# Reading a nanobody interface with ComFB

The target is the competence protein ComFB from Shewanella, or possibly one domain of it. The site is mostly helical, with contributions from a strand and a loop.

Target sequence: MQLEIRNYYEVLLMELLSDEGLLDELPEDYLADLCCVTLNQLPVRYIRHLVDTYFFEDYSELSEMRTEIQTALEKSRAFLKANLHKTNS

Starting nanobody: EVQLVESGGGVVQPGGSLRLSCAASGFSLFAFTMYWYRQAAGIERELIASISIFGKINYVDSVKGRFTISRDNSENTMYLQMNSLRAEDTGLYYCAKYDYEGFTLSRPNEKNGYWGQGTLVTVSS

Structure prediction before any mutation:
């Protein structure tokens, strides 16, 4: 049995990275770290894969989640930039 | 059940305009990136426009400046406004949605998505 569930913040993150052009610009290992740091700042919001207008009751919930992921990504980029210098020493 | 239904196609003169609709059911259109494709006879489907979850819009060069993508939350519907139509715009127009298979760093494969039946646009005198 395979359950079709997904954390919607993962969907948002992949779309944001694509929109920002970062999937093409950044190394894979850096992207993996970026994704981990970003997702660890966010709550979980599980949806059923492919189907779920009823988990997003109105437009304002989606708008809030979009803002959260954008803010989290921005913080993560700043964090990794600062800590890359520390890690490499 | 996920469904996409295109409408608004028809016969129009060169230089004319049409507005296509893509009505979605079974999911929130605003929660996913949405795409417009077209297919002329004997040619593979061509991506022509997209609107991301975050509202970023992309067009292929051949339609840029003539076509405008938009969406309406209250109607769960995406639109394609087509102006200055040309004979080469003739084709079957589809809207599409992709599903993300697991967490990956690559872009979604547009060939593994949900599609409507299409709406026919004919540009002829």
């Amino acid at each position: 049995m395979q359950l079709e569930i997904r954390n919607y913040y993962e969907v948002l993150l992949m779309e944001l990275l694509s929109d920002e052009g970062l999937l093409d610009e950044l190394p894979e290992d850096y992207l993996a770290d970026l994704c981990c740091v970003t997702l660890n700042q966010l709550p979980v919001r599980y949806i059923r894969h492919l189907v779920d207008t009823y988990f997003f009751e109105d437009y304002s919930e989606l708008s809030e989640m979009r803002t959260e992921i954008q803010t989290a990504l921005e913080k993560s980029r700043a964090f990794l930039k600062a800590n890359l210098h520390k890690t490499n020493s | 059940e996920v469904q996409l239904v295109e409408s608004g196609g028809g016969v129009v003169q060169p230089g004319g305009s049409l507005r296509l609709s893509c009505a979605a059911s079974g999911f929130s259109l605003f929660a996913f990136t949405m795409y417009w494709y077209r297919q002329a006879a004997g040619i593979e489907r061509e991506l022509i426009a997209s609107i991301s979850i975050f509202g970023k819009i992309n067009y292929v060069d051949s339609v840029k400046g003539r076509f405008t993508i938009s969406r309406d939350n209250s109607e769960n519907t995406m639109y394609l406004q087509m102006n200055s139509l040309r004979a080469e715009d003739t084709g079957l127009y589809y809207c599409a949605k992709y599903d993300y298979e697991g967490f990956t760093l690559s872009r979604p494969n547009e060939k593994n998505g949900y599609w409507g039946q299409g709406t026919l646009v004919t540009v002829s005198s």

Every structure and outcome here comes from a computer model's view of the interface, not from measurement. Numbering is sequential along each chain and follows no antibody scheme. Each design changes the running best, which at first is the starting nanobody.

## Helix contacts and the interface rim

What happens with I to F at position 53, in CDR2?

Prediction: The design underperforms in silico. Binder I53 rests against target L12 and E15, and its backbone hydrogen-bonds to target R66. With F, the model cannot place the binder reliably, so the ring may be too bulky here.

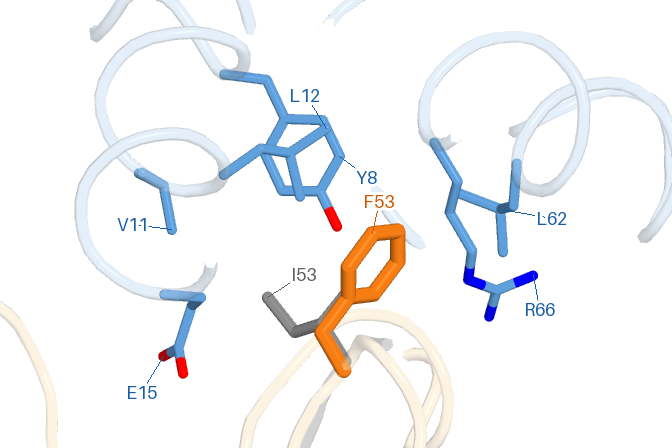
I to F at position 53 is shown near target L12, E15 and R66, with the old side chain gray, the new one orange and target residues blue. The close-ups each come from a single predicted structure, whose polar contacts are dashed; only those that persist from model to model count as bonds in the text.

How does Y to R at position 114, in CDR3, fare?

Prediction: It ties with the running best and is not kept. Neither side chain holds a lasting contact with the target, which may explain why the charge is tolerated. Elsewhere, binder N73 gains a backbone hydrogen bond to target Y59.

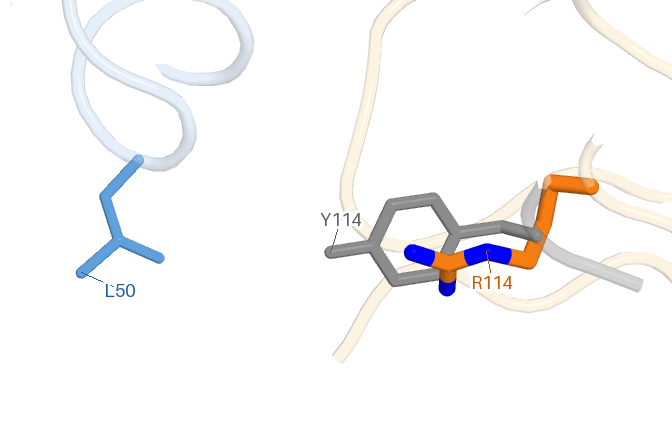
Y to R at position 114 is shown with target L50.

What follows from T to S at position 33, in CDR1?

Prediction: The outcome is about the same, so T stays. Both hydroxyl groups hydrogen-bond to target E15, and threonine's extra methyl group appears to add little.

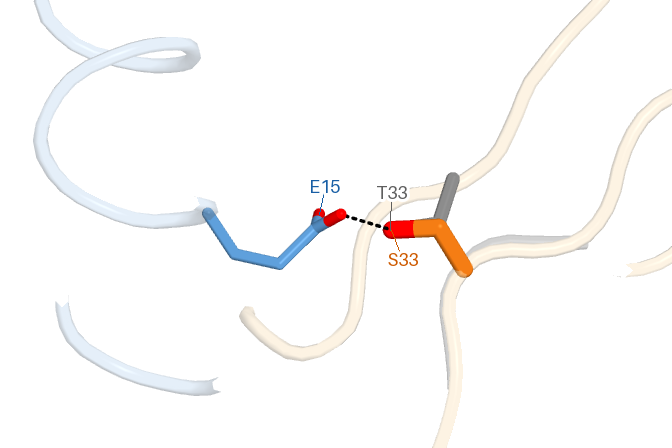
T to S at position 33 appears beside target E15.

What about S to N at position 52, in CDR2, with G to Q at position 102, in CDR3?

Prediction: The pair is predicted to destabilize the complex. Binder S52 hydrogen-bonds to target D19, while binder G102 only grazes target R6. Both replacements add bulk, but the new arrangement is uncertain and neither can be blamed alone.

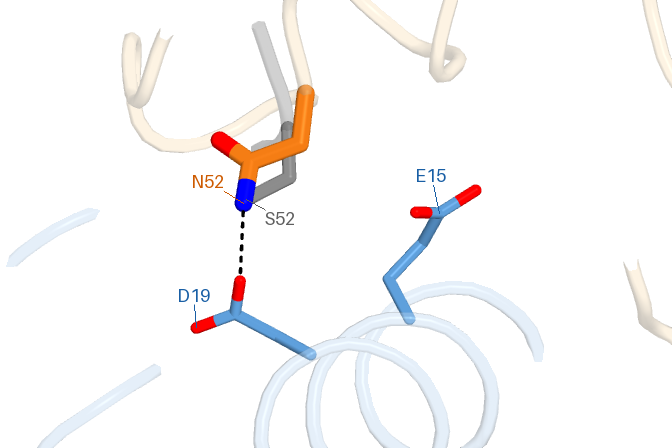
S to N at position 52 is drawn with target E15 and D19.

How does S to A at position 52 compare with the running best?

Prediction: It comes out behind, with no dependable placement on the target. Alanine lacks the hydroxyl that bonds to target D19, which suggests that a small hydrogen-bond donor suits this position.

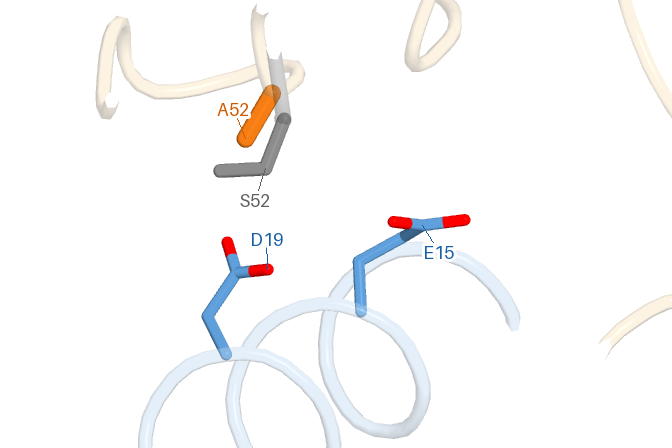
S to A at position 52 is drawn with target E15 and D19.

What does G to N at position 26, in CDR1, do?

Prediction: The design stays level and is not carried forward. Glycine skims target L50, V51 and T53, whereas asparagine forms a hydrogen bond with target D52, backbone to backbone. Binder K56 loses its packing against target D19, possibly offsetting that bond.

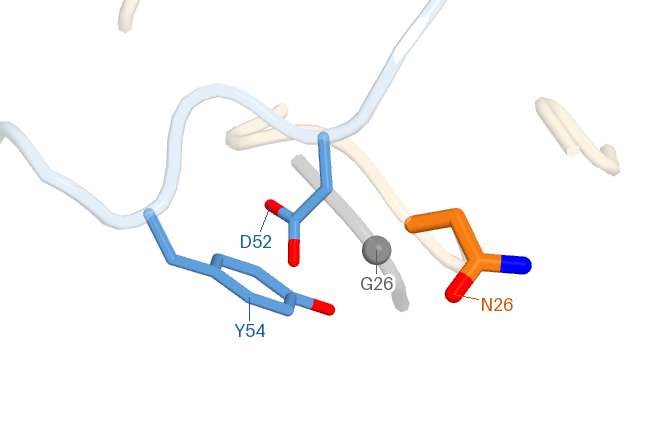
G to N at position 26 appears with target D52 and Y54.

What is the effect of T to G at position 33?

Prediction: This design outperforms the start in silico and becomes the running best. The hydrogen bond to target E15 gives way to a faint contact, which does not explain the gain. Since serine makes no difference, removing the side chain altogether may give the loop useful room or flexibility.

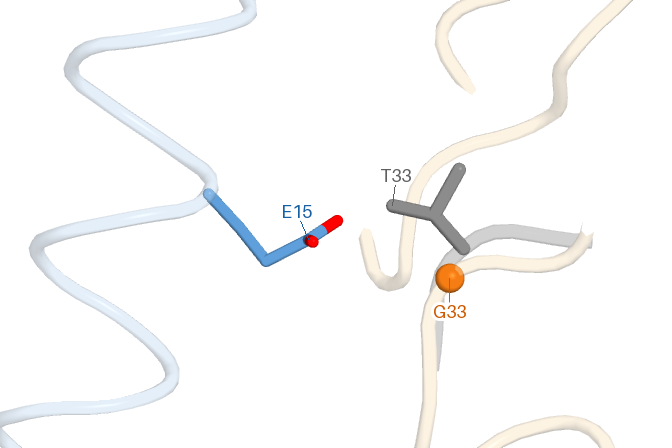
T to G at position 33 appears beside target E15.

## CDR3 and the neighboring CDR1 loop

How does F to R at position 103, in CDR3, fare?

Prediction: It comes out far behind. Binder F103 lies against target E10, M14 and C35, and the arginine design finds no reliable fit. Although arginine could in principle pair with E10, this patch seems to favor a nonpolar ring.

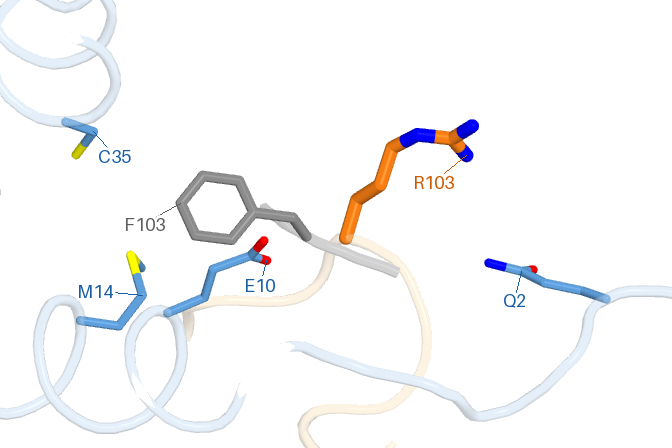
F to R at position 103 is laid onto the earlier pose, near target E10, M14 and C35.

What happens with E to Y at position 101 plus F to V at position 103?

Prediction: Together they are predicted to destabilize the complex greatly. Binder E101 only brushes target R6, and the new contacts cannot be read with confidence. Valine may be too short to cover the patch beneath the F103 ring, though the tyrosine could also contribute.

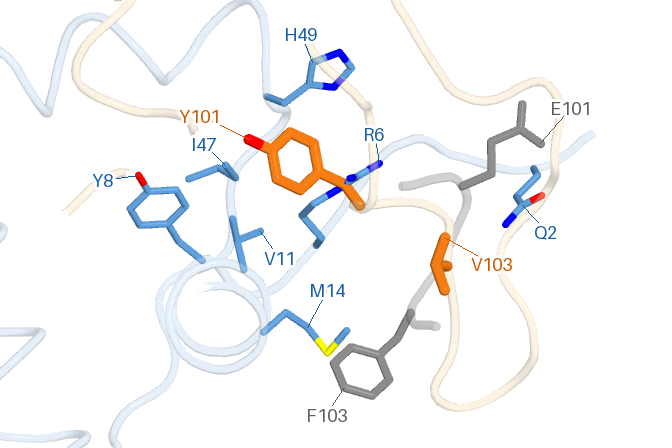
E to Y at position 101 and F to V at position 103 are laid onto the earlier pose, near target R6, V11 and M14.

What comes of F to N at position 27, in CDR1, with Y to N at position 114?

Prediction: The pair comes out ahead, and both changes join the running best. Position 27 goes from grazing target T53 to grazing L50, V51 and T53, while position 114 loses a faint contact with target L50. The binder shifts, and its Y98 now packs against and hydrogen-bonds to target E15. The benefit may therefore be indirect, and this design cannot assign it to either change.

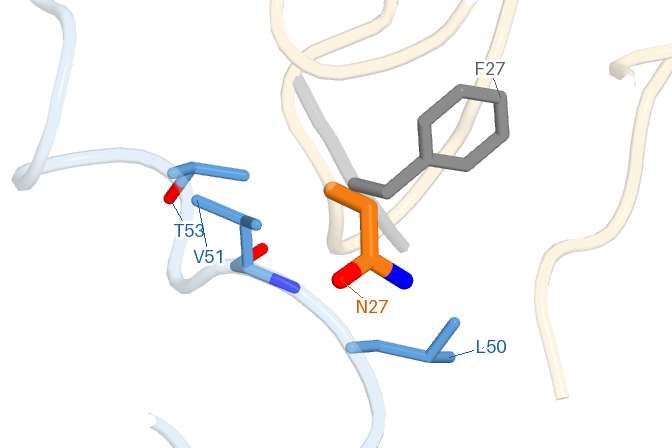
F to N at position 27 is shown with target L50, V51 and T53.

What about F to K at position 30, in CDR1, with Y to V at position 100, in CDR3?

Prediction: The design underperforms by a wide margin in silico. Binder F30 leans on target Y59, whereas K30 lies against target F56 and E57 and hydrogen-bonds to their backbone. Binder Y100 covers target M14 and E15 and makes a backbone hydrogen bond to target R6, whereas V100 reaches only target V11. The binder moves, its A31 meeting target T53 and its R71 bonding to target Y59, but its Y98 leaves target E15. Losing either aromatic ring could be responsible.

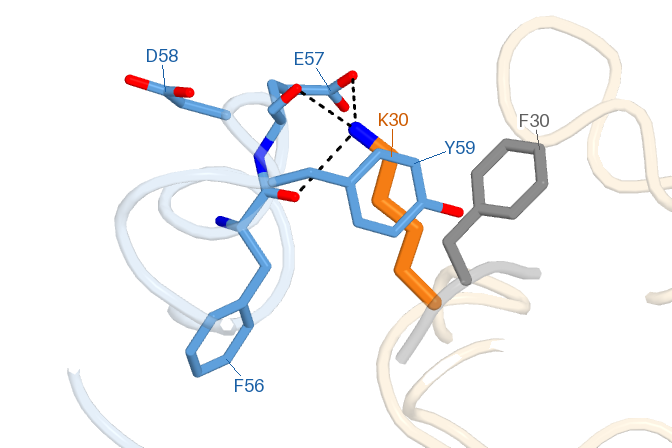
F to K at position 30 is drawn with target F56, E57 and Y59.

What does A to W at position 31, in CDR1, do?

Prediction: It comes out behind. Both residues touch target F56 and make a backbone hydrogen bond to target Y8, and tryptophan adds packing against target Y8 and L62. These contacts do not explain the loss, though the large ring may strain the fit.

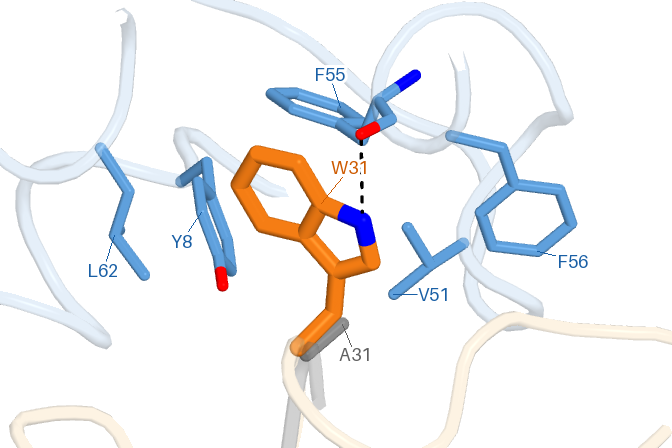
A to W at position 31 appears among target Y8, F56 and L62.

## Around target R6, E15 and T53

What follows from D to N at position 99, in CDR3?

Prediction: The change is predicted to destabilize the complex. Binder D99 forms a salt bridge with target R6, while neutral asparagine holds no lasting contact. Binder Y100 gains packing against target V11, but binder Y98 loses its hydrogen bond to target E15.

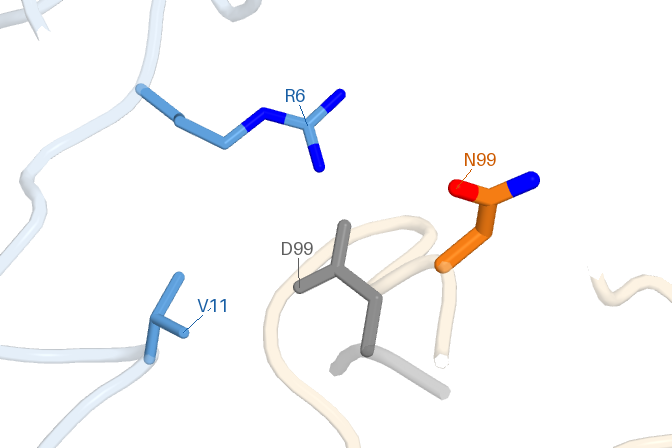
D to N at position 99 is shown with target R6 and V11.

How does D to T at position 99 fare?

Prediction: It roughly matches the running best, so D stays. Threonine also gives up the salt bridge and merely skims target V11, so lost charge alone cannot explain the asparagine result. Neighbors may compensate here: binder Y100 gains a hydrogen bond to target S18, and binder E101 settles against target R6.

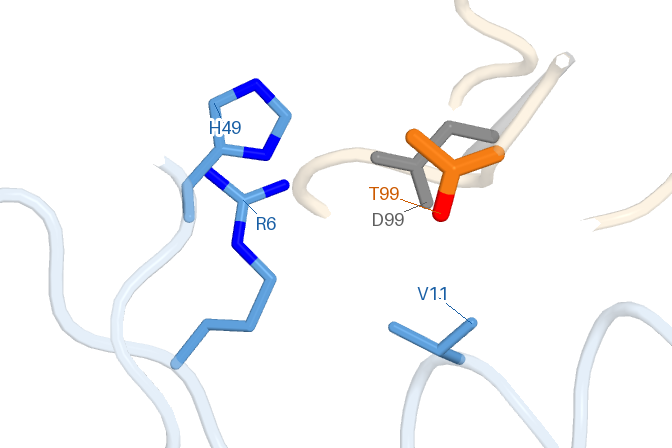
D to T at position 99 is shown with target R6, V11 and H49.

What is the effect of Y to W at position 100?

Prediction: It is predicted to stabilize the complex and joins the running best. Tryptophan keeps the backbone hydrogen bond to target R6 and the packing against M14 and E15. It also reaches target V11, S18 and L23 and hydrogen-bonds to E15. The indole probably suits this patch by combining a broad nonpolar face with a hydrogen-bond donor.

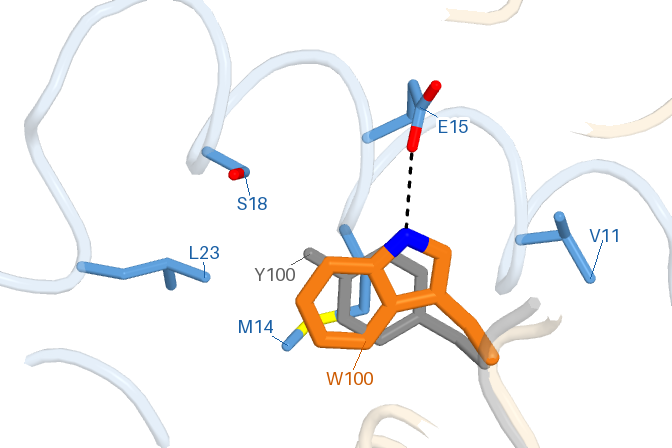
Y to W at position 100 appears among target V11, M14, E15, S18 and L23.

What happens with N to F at position 27, which restores the starting residue?

Prediction: The design underperforms in silico, so N stays. Asparagine grazes target T53, and phenylalanine grazes target L50, T53 and Y54. The binder shifts, bringing its V2, F32 and F54 against target L50, T53 and I69, respectively. However, binder I53 leaves target L62, and binder Y98 leaves target E15. This single change suggests that N27 matters through how the whole binder sits.

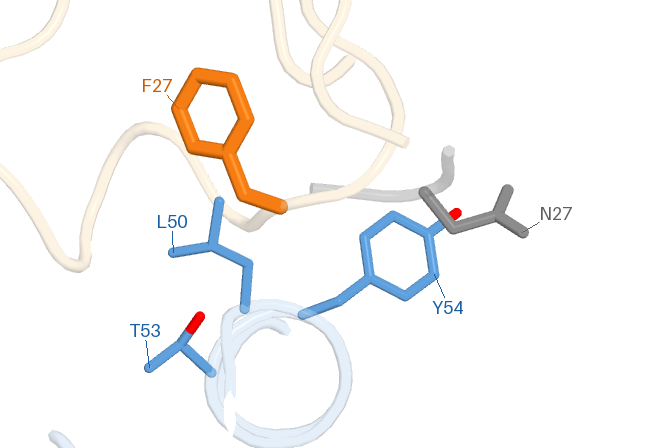
N to F at position 27 is shown near target L50, T53 and Y54, with the old binder laid onto the new pose.

## The whole interface

The best design overall carries F to N at position 27, T to G at position 33, Y to W at position 100 and Y to N at position 114. It comes out far ahead of the start in the prediction, with moderate confidence in its modelled interface.

Final sequence: EVQLVESGGGVVQPGGSLRLSCAASGNSLFAFGMYWYRQAAGIERELIASISIFGKINYVDSVKGRFTISRDNSENTMYLQMNSLRAEDTGLYYCAKYDWEGFTLSRPNEKNGNWGQGTLVTVSS

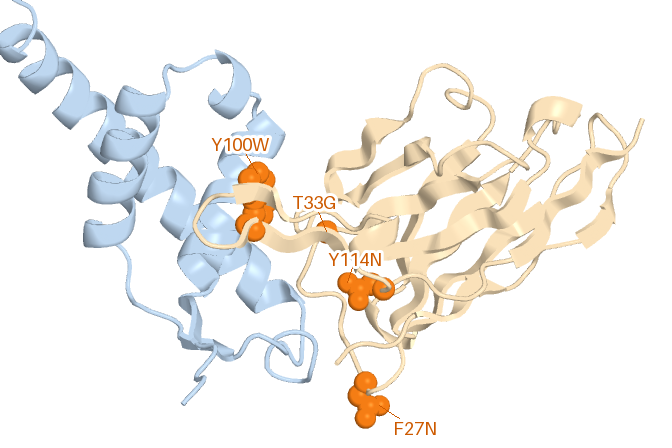
The final complex is shown with the target pale blue, the binder pale orange and the side chains that differ from the start as orange spheres.

The predictions favor aromatic CDR3 side chains on the target's helical surface, with binder W100 spanning target V11, M14 and E15, and binder F103 against target E10, M14 and L39. Binder Y98 also contacts target E15, although it is never varied. In CDR2, they favor I53 against target L12, beside the untested F54, and a small hydroxyl at binder position 52 facing target D19. Binder D99 pairs with target R6, though threonine does about as well.

In CDR1, the predictions favor no side chain at position 33, a small one at 31 and asparagine at 27. The separate value of binder N114 is unknown. They disfavor aromatic rings at binder positions 27, 31 and 53, alanine at 52, asparagine at 99 and arginine at 103, as well as giving up the rings at 30 and 100 together.